The binder covered a patch of the Listeriaceae thiosulfate sulfurtransferase PspE where a cluster of acidic side chains, a hydrophobic strip and a lysine–arginine pair lay close together. Every structure and binding outcome here was computed, and nothing was measured.

Target sequence: MYTSISTKELDEKRKSYDIIDVRDRDAFLERHIEGAENIPIEELEEHLDHLSKEKNYAVICYSGKRSMLASEFLDSQGFQVTNVRGGMNEW

Starting minibinder, 93 residues: MSARSIVEAFAADVLDDPDLPELAPFKEELLSQPDMAGVKAVLERFLRLAQRLERETRDPELRKRARYAYKEGLSYVRLLRRAIERERRRAAQ

Structure prediction before any mutation:
């Protein structure tokens, strides 16, 4: 099971997370959180080898819904993940 | 990520936009489909409507929302296609 935080909580605890942005590359390039890594959600399964199970990931999309799907998936694969509720829409 | 959970997330994310009431009928229709072929057909009709709304809506804010709905819809379709293929592979084993 994964946890969720608000965008305010993420901003306050920014150093505690490695941020994964699962939006399309175009959306990421237009505006994103500094330091976030872009892994579009449809590519996520193929990039698992590049992720570390020792890191704490915060997963963000635009609204929080696709990142919820991504968080459920990464949690099922054994990663430590937290969904960012509200997404970039509320950043 | 299961195909059904992707459909449910799409409906909650995109089809519950109160500023685009033209999208509301798609939510019930989409969630009532018994198989993924029906889901795909509804999504294709949704994408055509969202694209038309973007072209025809004069309000800049509503146009932005229609563009968002279209782009998000495309992302969900790609994600759904991958999930259907993954489930097909699993069923074949």

The binder met this surface with its N-terminus and helices 1 and 4. Each mutant was made from the best design so far, the incumbent, and compared with it. Swaps always name binder residues.

The first mutant was A9→R/K71→D. In helix 1, A9 had rested against target L69, while K71 in helix 4 had no steady partner. Predicted binding was weaker, and the binder could not be placed reliably. Arginine may have been too bulky, but either swap could have been responsible.

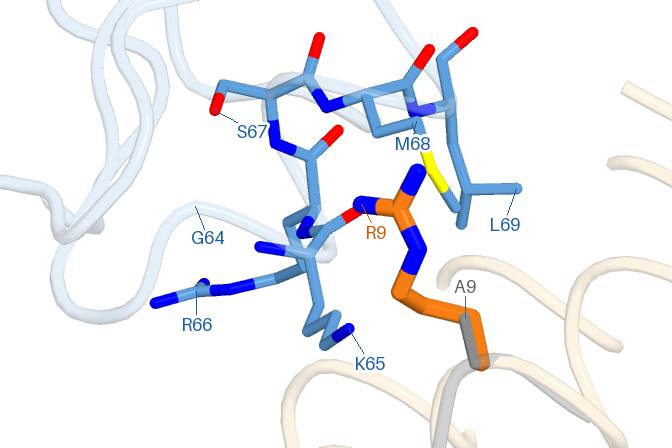
A9→R is overlaid on the earlier pose near target K65 and L69, with the old side chain gray, the new one orange and target residues blue. Only one of the repeated predictions is pictured each time, with dashes for its possible hydrogen bonds; the discussion ignores those that don't recur across predictions.

L79→V shortened a helix 4 side chain that had touched target I41. Predicted affinity fell, and no dependable pose emerged. Valine probably lacked the reach to maintain that hydrophobic contact.

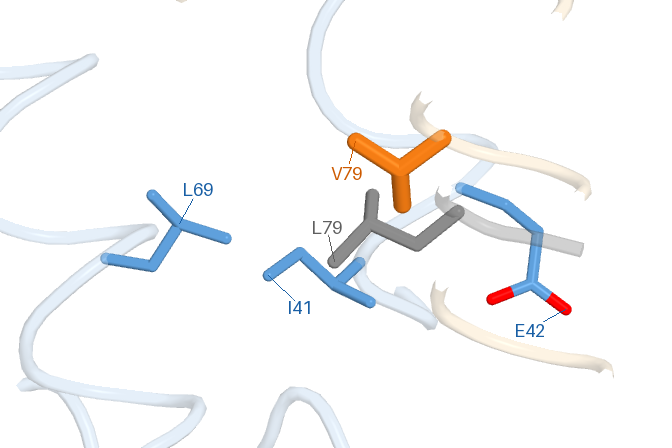
L79→V is shown with target I41, E42 and L69.

M1→F replaced the terminal methionine, which had nestled among target I41, L69 and F73. This was a poorer predicted binder, with an uncertain placement. A rigid ring may have fitted the strip less well than a flexible chain.

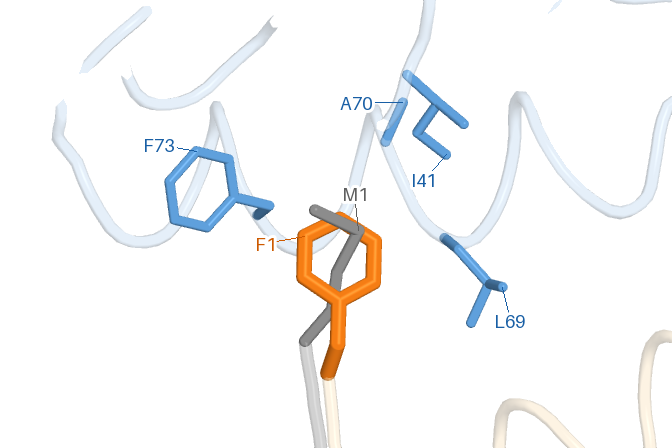
M1→F appears beside target I41, L69 and F73.

S75→Y changed a helix 4 serine that had hydrogen-bonded to target R66. The modelled interface deteriorated, leaving no convincing arrangement. Tyrosine kept a hydroxyl but presumably carried it too far out, on a ring needing much more room.

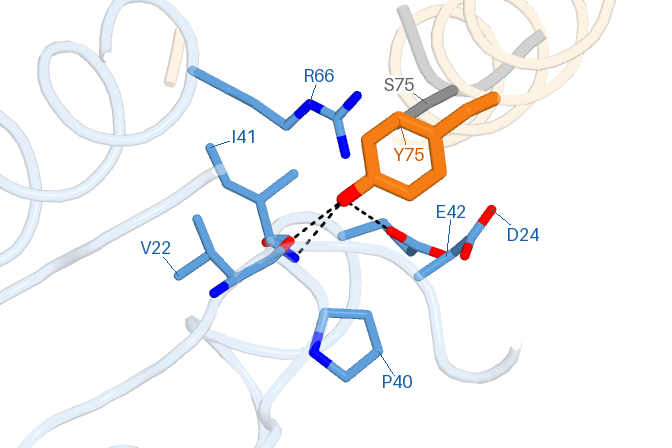
S75→Y is drawn with target D24, I41, E42 and R66.

D13→E lengthened a helix 1 acid that had hydrogen-bonded to target S63 and leaned on target K65. Predicted binding weakened, and the pose became unclear. With charge unchanged, the likely issue was where the carboxylate sat.

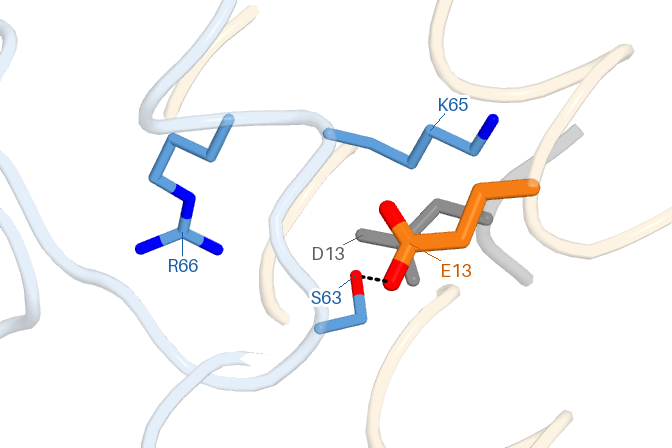
D13→E is shown near target S63, K65 and R66.

A9→M put a longer hydrophobic chain where alanine had met target L69. Predicted affinity fell. The complex could not be modelled with confidence, suggesting there was little room here even for a side chain chemically suited to leucine.

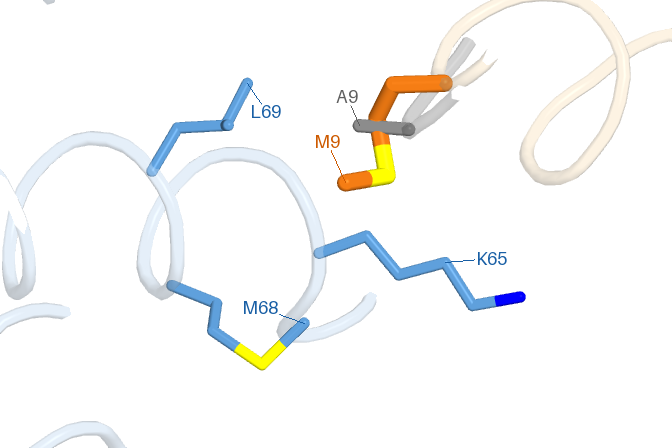
A9→M appears with target K65, M68 and L69.

A9→E/R82→M altered the same alanine and a helix 4 arginine that had gripped target E42, including its backbone, and formed a salt bridge with target E46. The mutant was a poorer predicted binder and had no settled position. Crowding at 9 and lost charge pairing at 82 were both plausible causes.

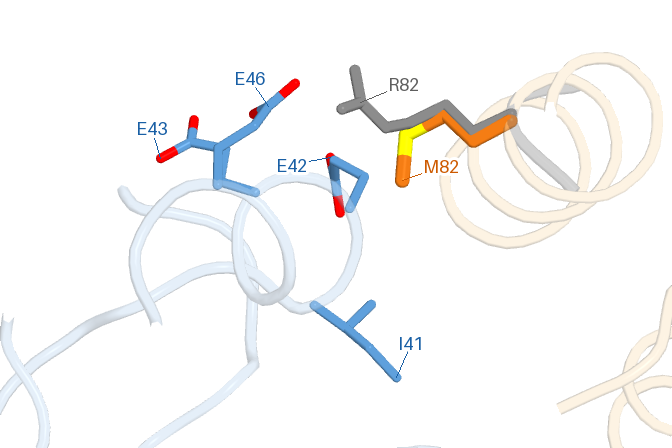
R82→M is overlaid on the earlier pose beside target E42 and E46.

R86→E reversed a helix 4 charge that had paired with target E45. Predicted binding was about the same. The glutamate found no steady partner, so that salt bridge apparently contributed little in this design. The starting sequence remained the incumbent.

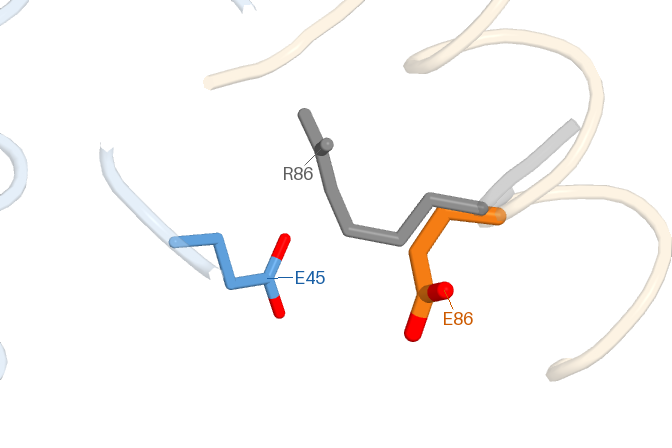
R86→E is shown with target E45.

K71→M removed the charge from a lysine with no steady target contact. The modelled interface deteriorated, and the binder's placement was unreliable. The contacts did not explain why.

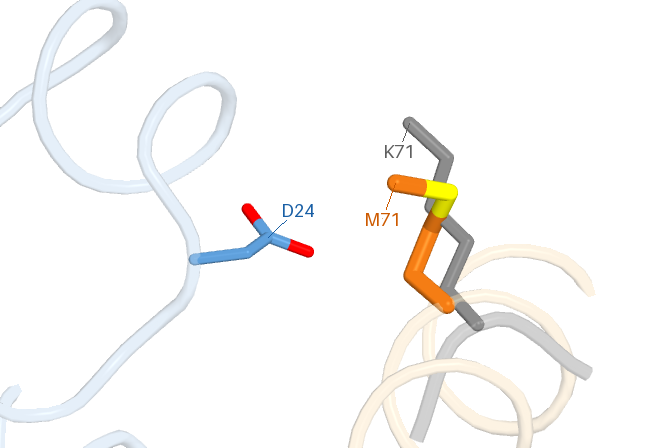
K71→M is drawn near target D24.

M1→Y/S5→W introduced aromatics where methionine had covered the hydrophobic strip and S5, in helix 1, had grazed target L69. Predicted affinity fell, with no trustworthy pose. Excess bulk would fit the earlier phenylalanine result, though these two swaps were not separated.

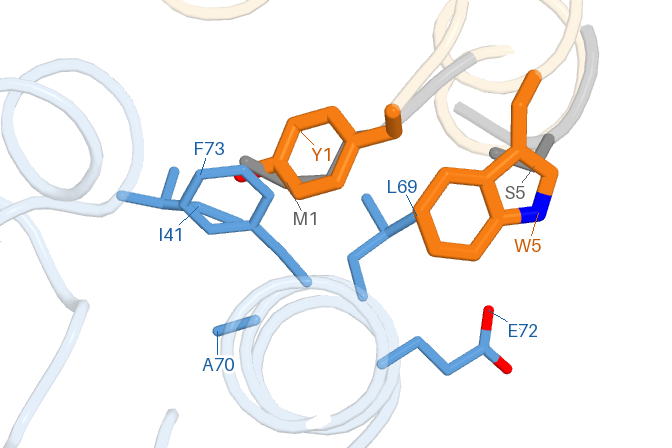
M1→Y/S5→W appears with target I41, L69 and F73.

Y68→R/S75→D replaced two helix 4 residues, a tyrosine lying against target Y62 and the serine bonded to target R66. Predicted binding was weaker, and the docking was uncertain. Losing the aromatic contact may have hurt, as may placing aspartate, a poor helix former, at 75.

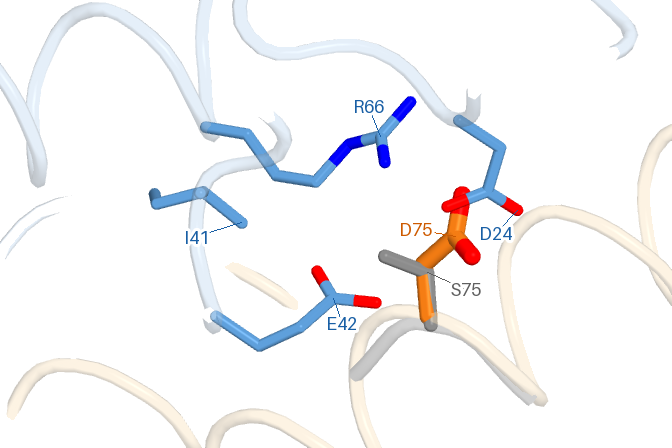
S75→D is overlaid on the earlier pose near target D24, E42 and R66.

M1→I/R78→Y changed the methionine on the hydrophobic strip and a helix 4 arginine that had bridged to target D24 and E42. The result was a poorer predicted binder without a clear pose. Tyrosine could not supply those salt bridges, and branched isoleucine may also have fitted badly.

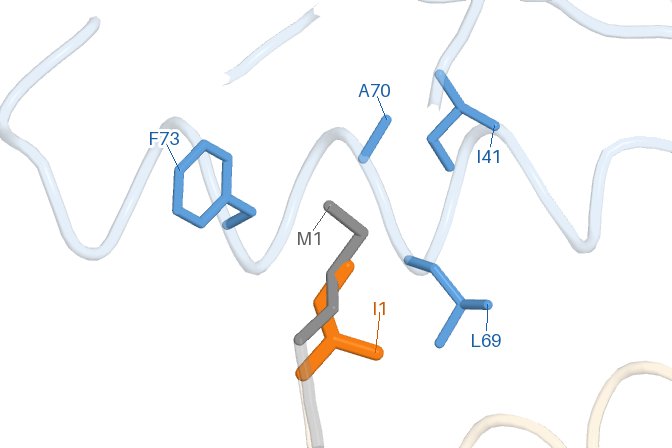
M1→I is shown with target I41, L69 and F73.

A3→K added a charge at a helix 1 position with no steady target contact. Predicted affinity rose, and this mutant became the incumbent. The lysine had no regular partner either, but binder A12 now touched target K65, binder E72 met target Y62, and binder R78 lay against target E42, while M1 lost target L69. A small shift in seating seemed likely, though its cause was unclear.

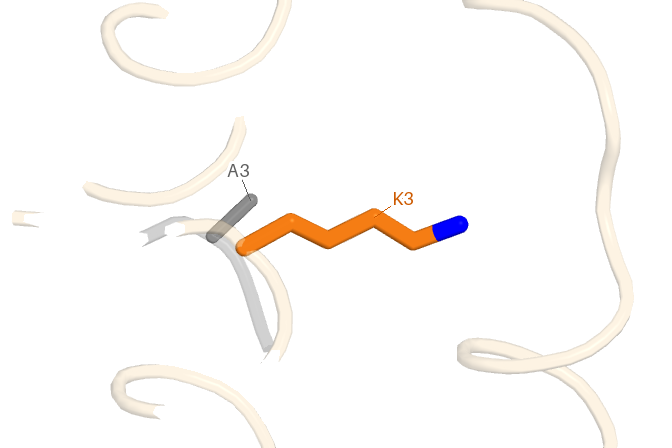
A3→K is shown with no target residue near enough to draw.

E72→Y replaced the helix 4 glutamate that had touched target Y62 and formed a salt bridge with target R66. The modelled interface deteriorated. Tyrosine lay against both residues and binder M1 regained target L69, but the salt bridge was gone, as was the one between binder R78 and target D24. Packing apparently could not replace charge pairing.

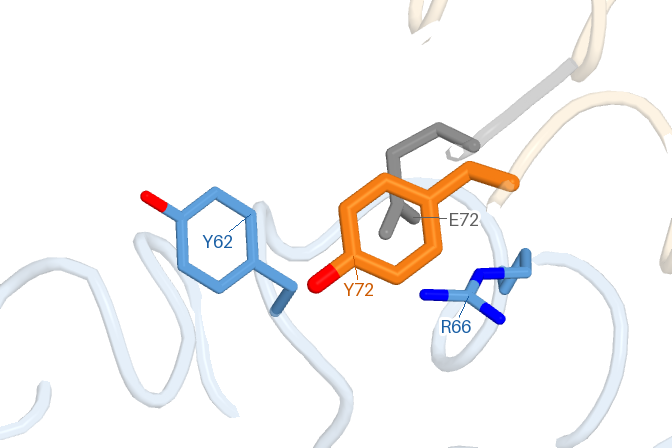
E72→Y appears beside target Y62 and R66.

S5→V/E72→H changed the serine that had brushed target L69 and the glutamate paired with target R66. Predicted binding was far weaker, and no reliable complex emerged. Losing the acid was a plausible cause, although valine could have contributed.

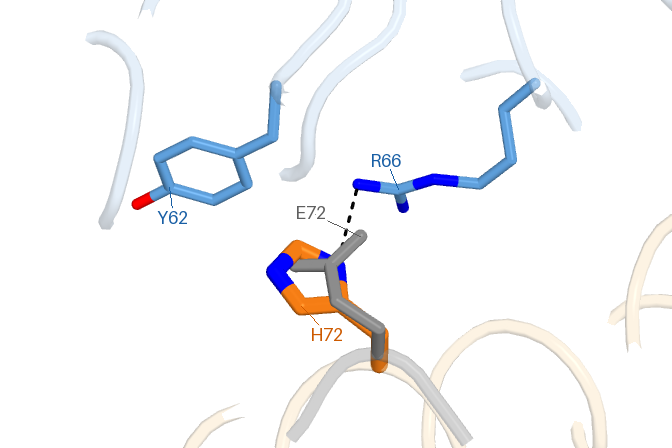
E72→H is drawn with target Y62 and R66.

I6→L/E72→Q altered a helix 1 residue in slight contact with target L69 and neutralized the same glutamate. Predicted affinity fell sharply, leaving the pose unresolved. Glutamine kept roughly the shape without the charge, which again suggested that the salt bridge mattered, but leucine's share was unknown.

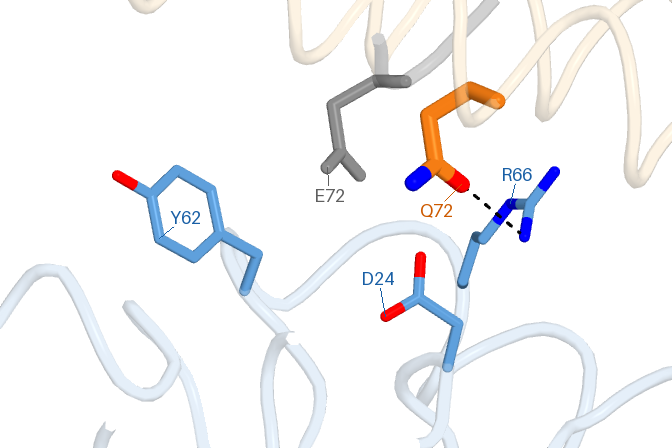
E72→Q is shown near target D24, Y62 and R66.

D13→W/R78→Y put aromatics in place of the aspartate at target S63 and K65 and the arginine at target D24 and E42. This was a far poorer predicted binder, with no credible placement. Either ring could have disrupted a closely matched polar contact.

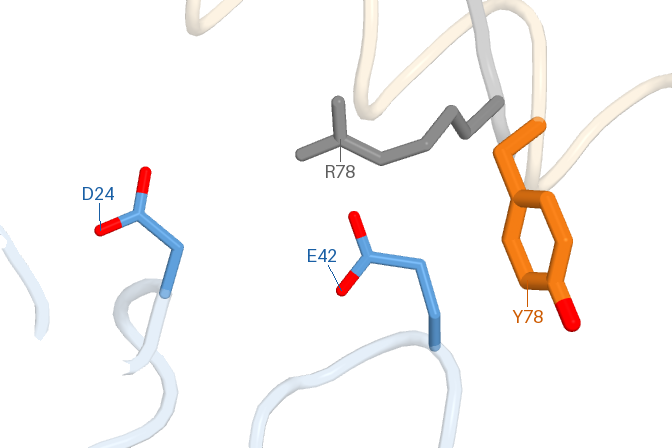
R78→Y appears with target D24 and E42.

Q51→R/A83→Q changed positions in helices 3 and 4, neither of which had a steady target contact. The modelled interface improved, and both swaps joined K3 in the incumbent. R51 had no consistent partner, and Q83 only skimmed target E45. Binder R86, however, gained a hydrogen bond to the target E42 backbone and settled against target E45, and M1 recovered target L69. Binder A12 and R78 lost their packing against target K65 and E42, respectively. Better positioning of R86 may have helped, but neither swap could be credited alone.

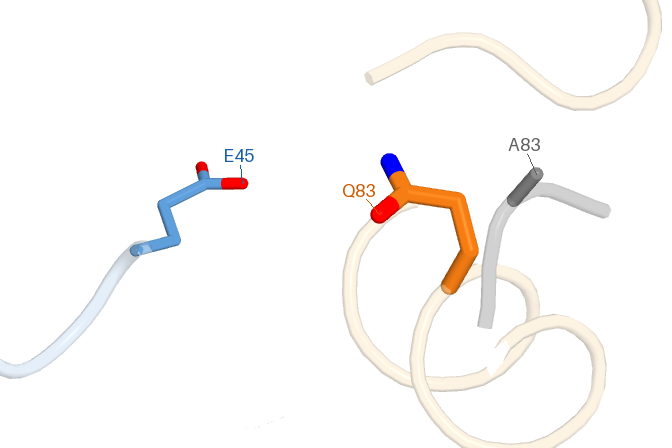
A83→Q is shown beside target E45.

A9→S added a hydroxyl to the alanine resting on target L69. Predicted binding was stronger, and the swap was kept. Serine preserved that contact and hydrogen-bonded to the backbone of target K65, while binder R78 again lay against target E42. It was probably small enough to add a bond where methionine, arginine and glutamate would have been cramped.

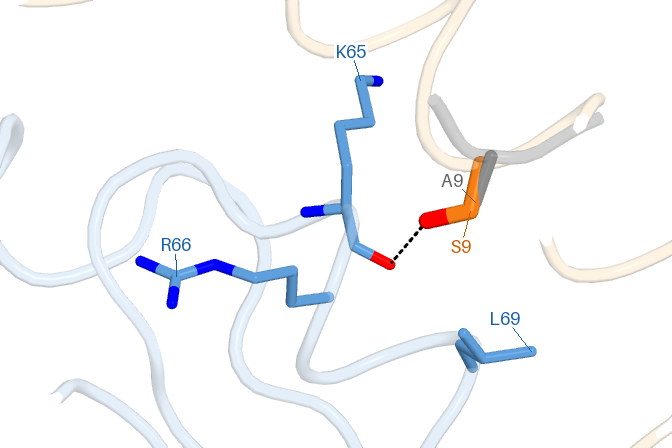
A9→S is drawn with target K65, R66 and L69.

The best design carried A3→K/A9→S/Q51→R/A83→Q. It was a far better predicted binder than the start, with a confidently modelled interface.

Final sequence: MSKRSIVESFAADVLDDPDLPELAPFKEELLSQPDMAGVKAVLERFLRLARRLERETRDPELRKRARYAYKEGLSYVRLLRRQIERERRRAAQ

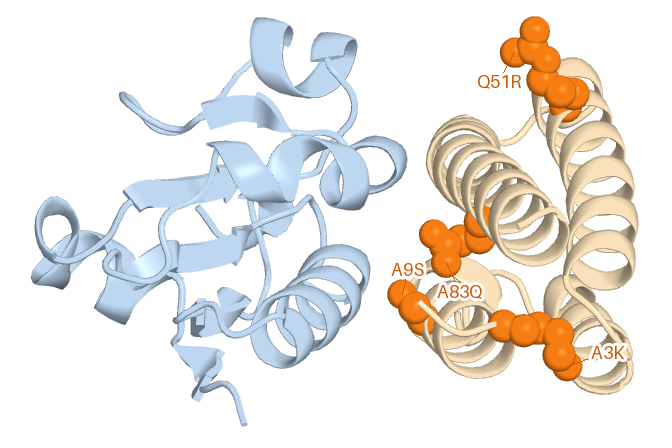
The final complex is shown with the target pale blue, the binder pale orange and the side chains that differ from the start as orange spheres.

On the target's hydrophobic strip of I41, L69 and F73, the predictions favored flexible methionine at binder position 1 and leucine at 79. Around target S63 and K65, they preferred short polar side chains, serine at 9 and aspartate at 13. Target R66 was best served by binder glutamate at 72 and serine at 75, with binder Y76 against it and binder Y68 on nearby target Y62. The target's acidic E42, E45 and E46 were met by binder arginines at 78, 82 and 86, although 86 tolerated charge reversal in the starting design and the other two were changed only in double mutants.

Outside the main contacts, the predictions favored keeping binder K71 and adding K3 and the R51/Q83 pair, for reasons that remained uncertain. They argued against long side chains at 9 and 13, aromatic rings at 1 and 75, shortening 79, and giving up the negative charge at 72.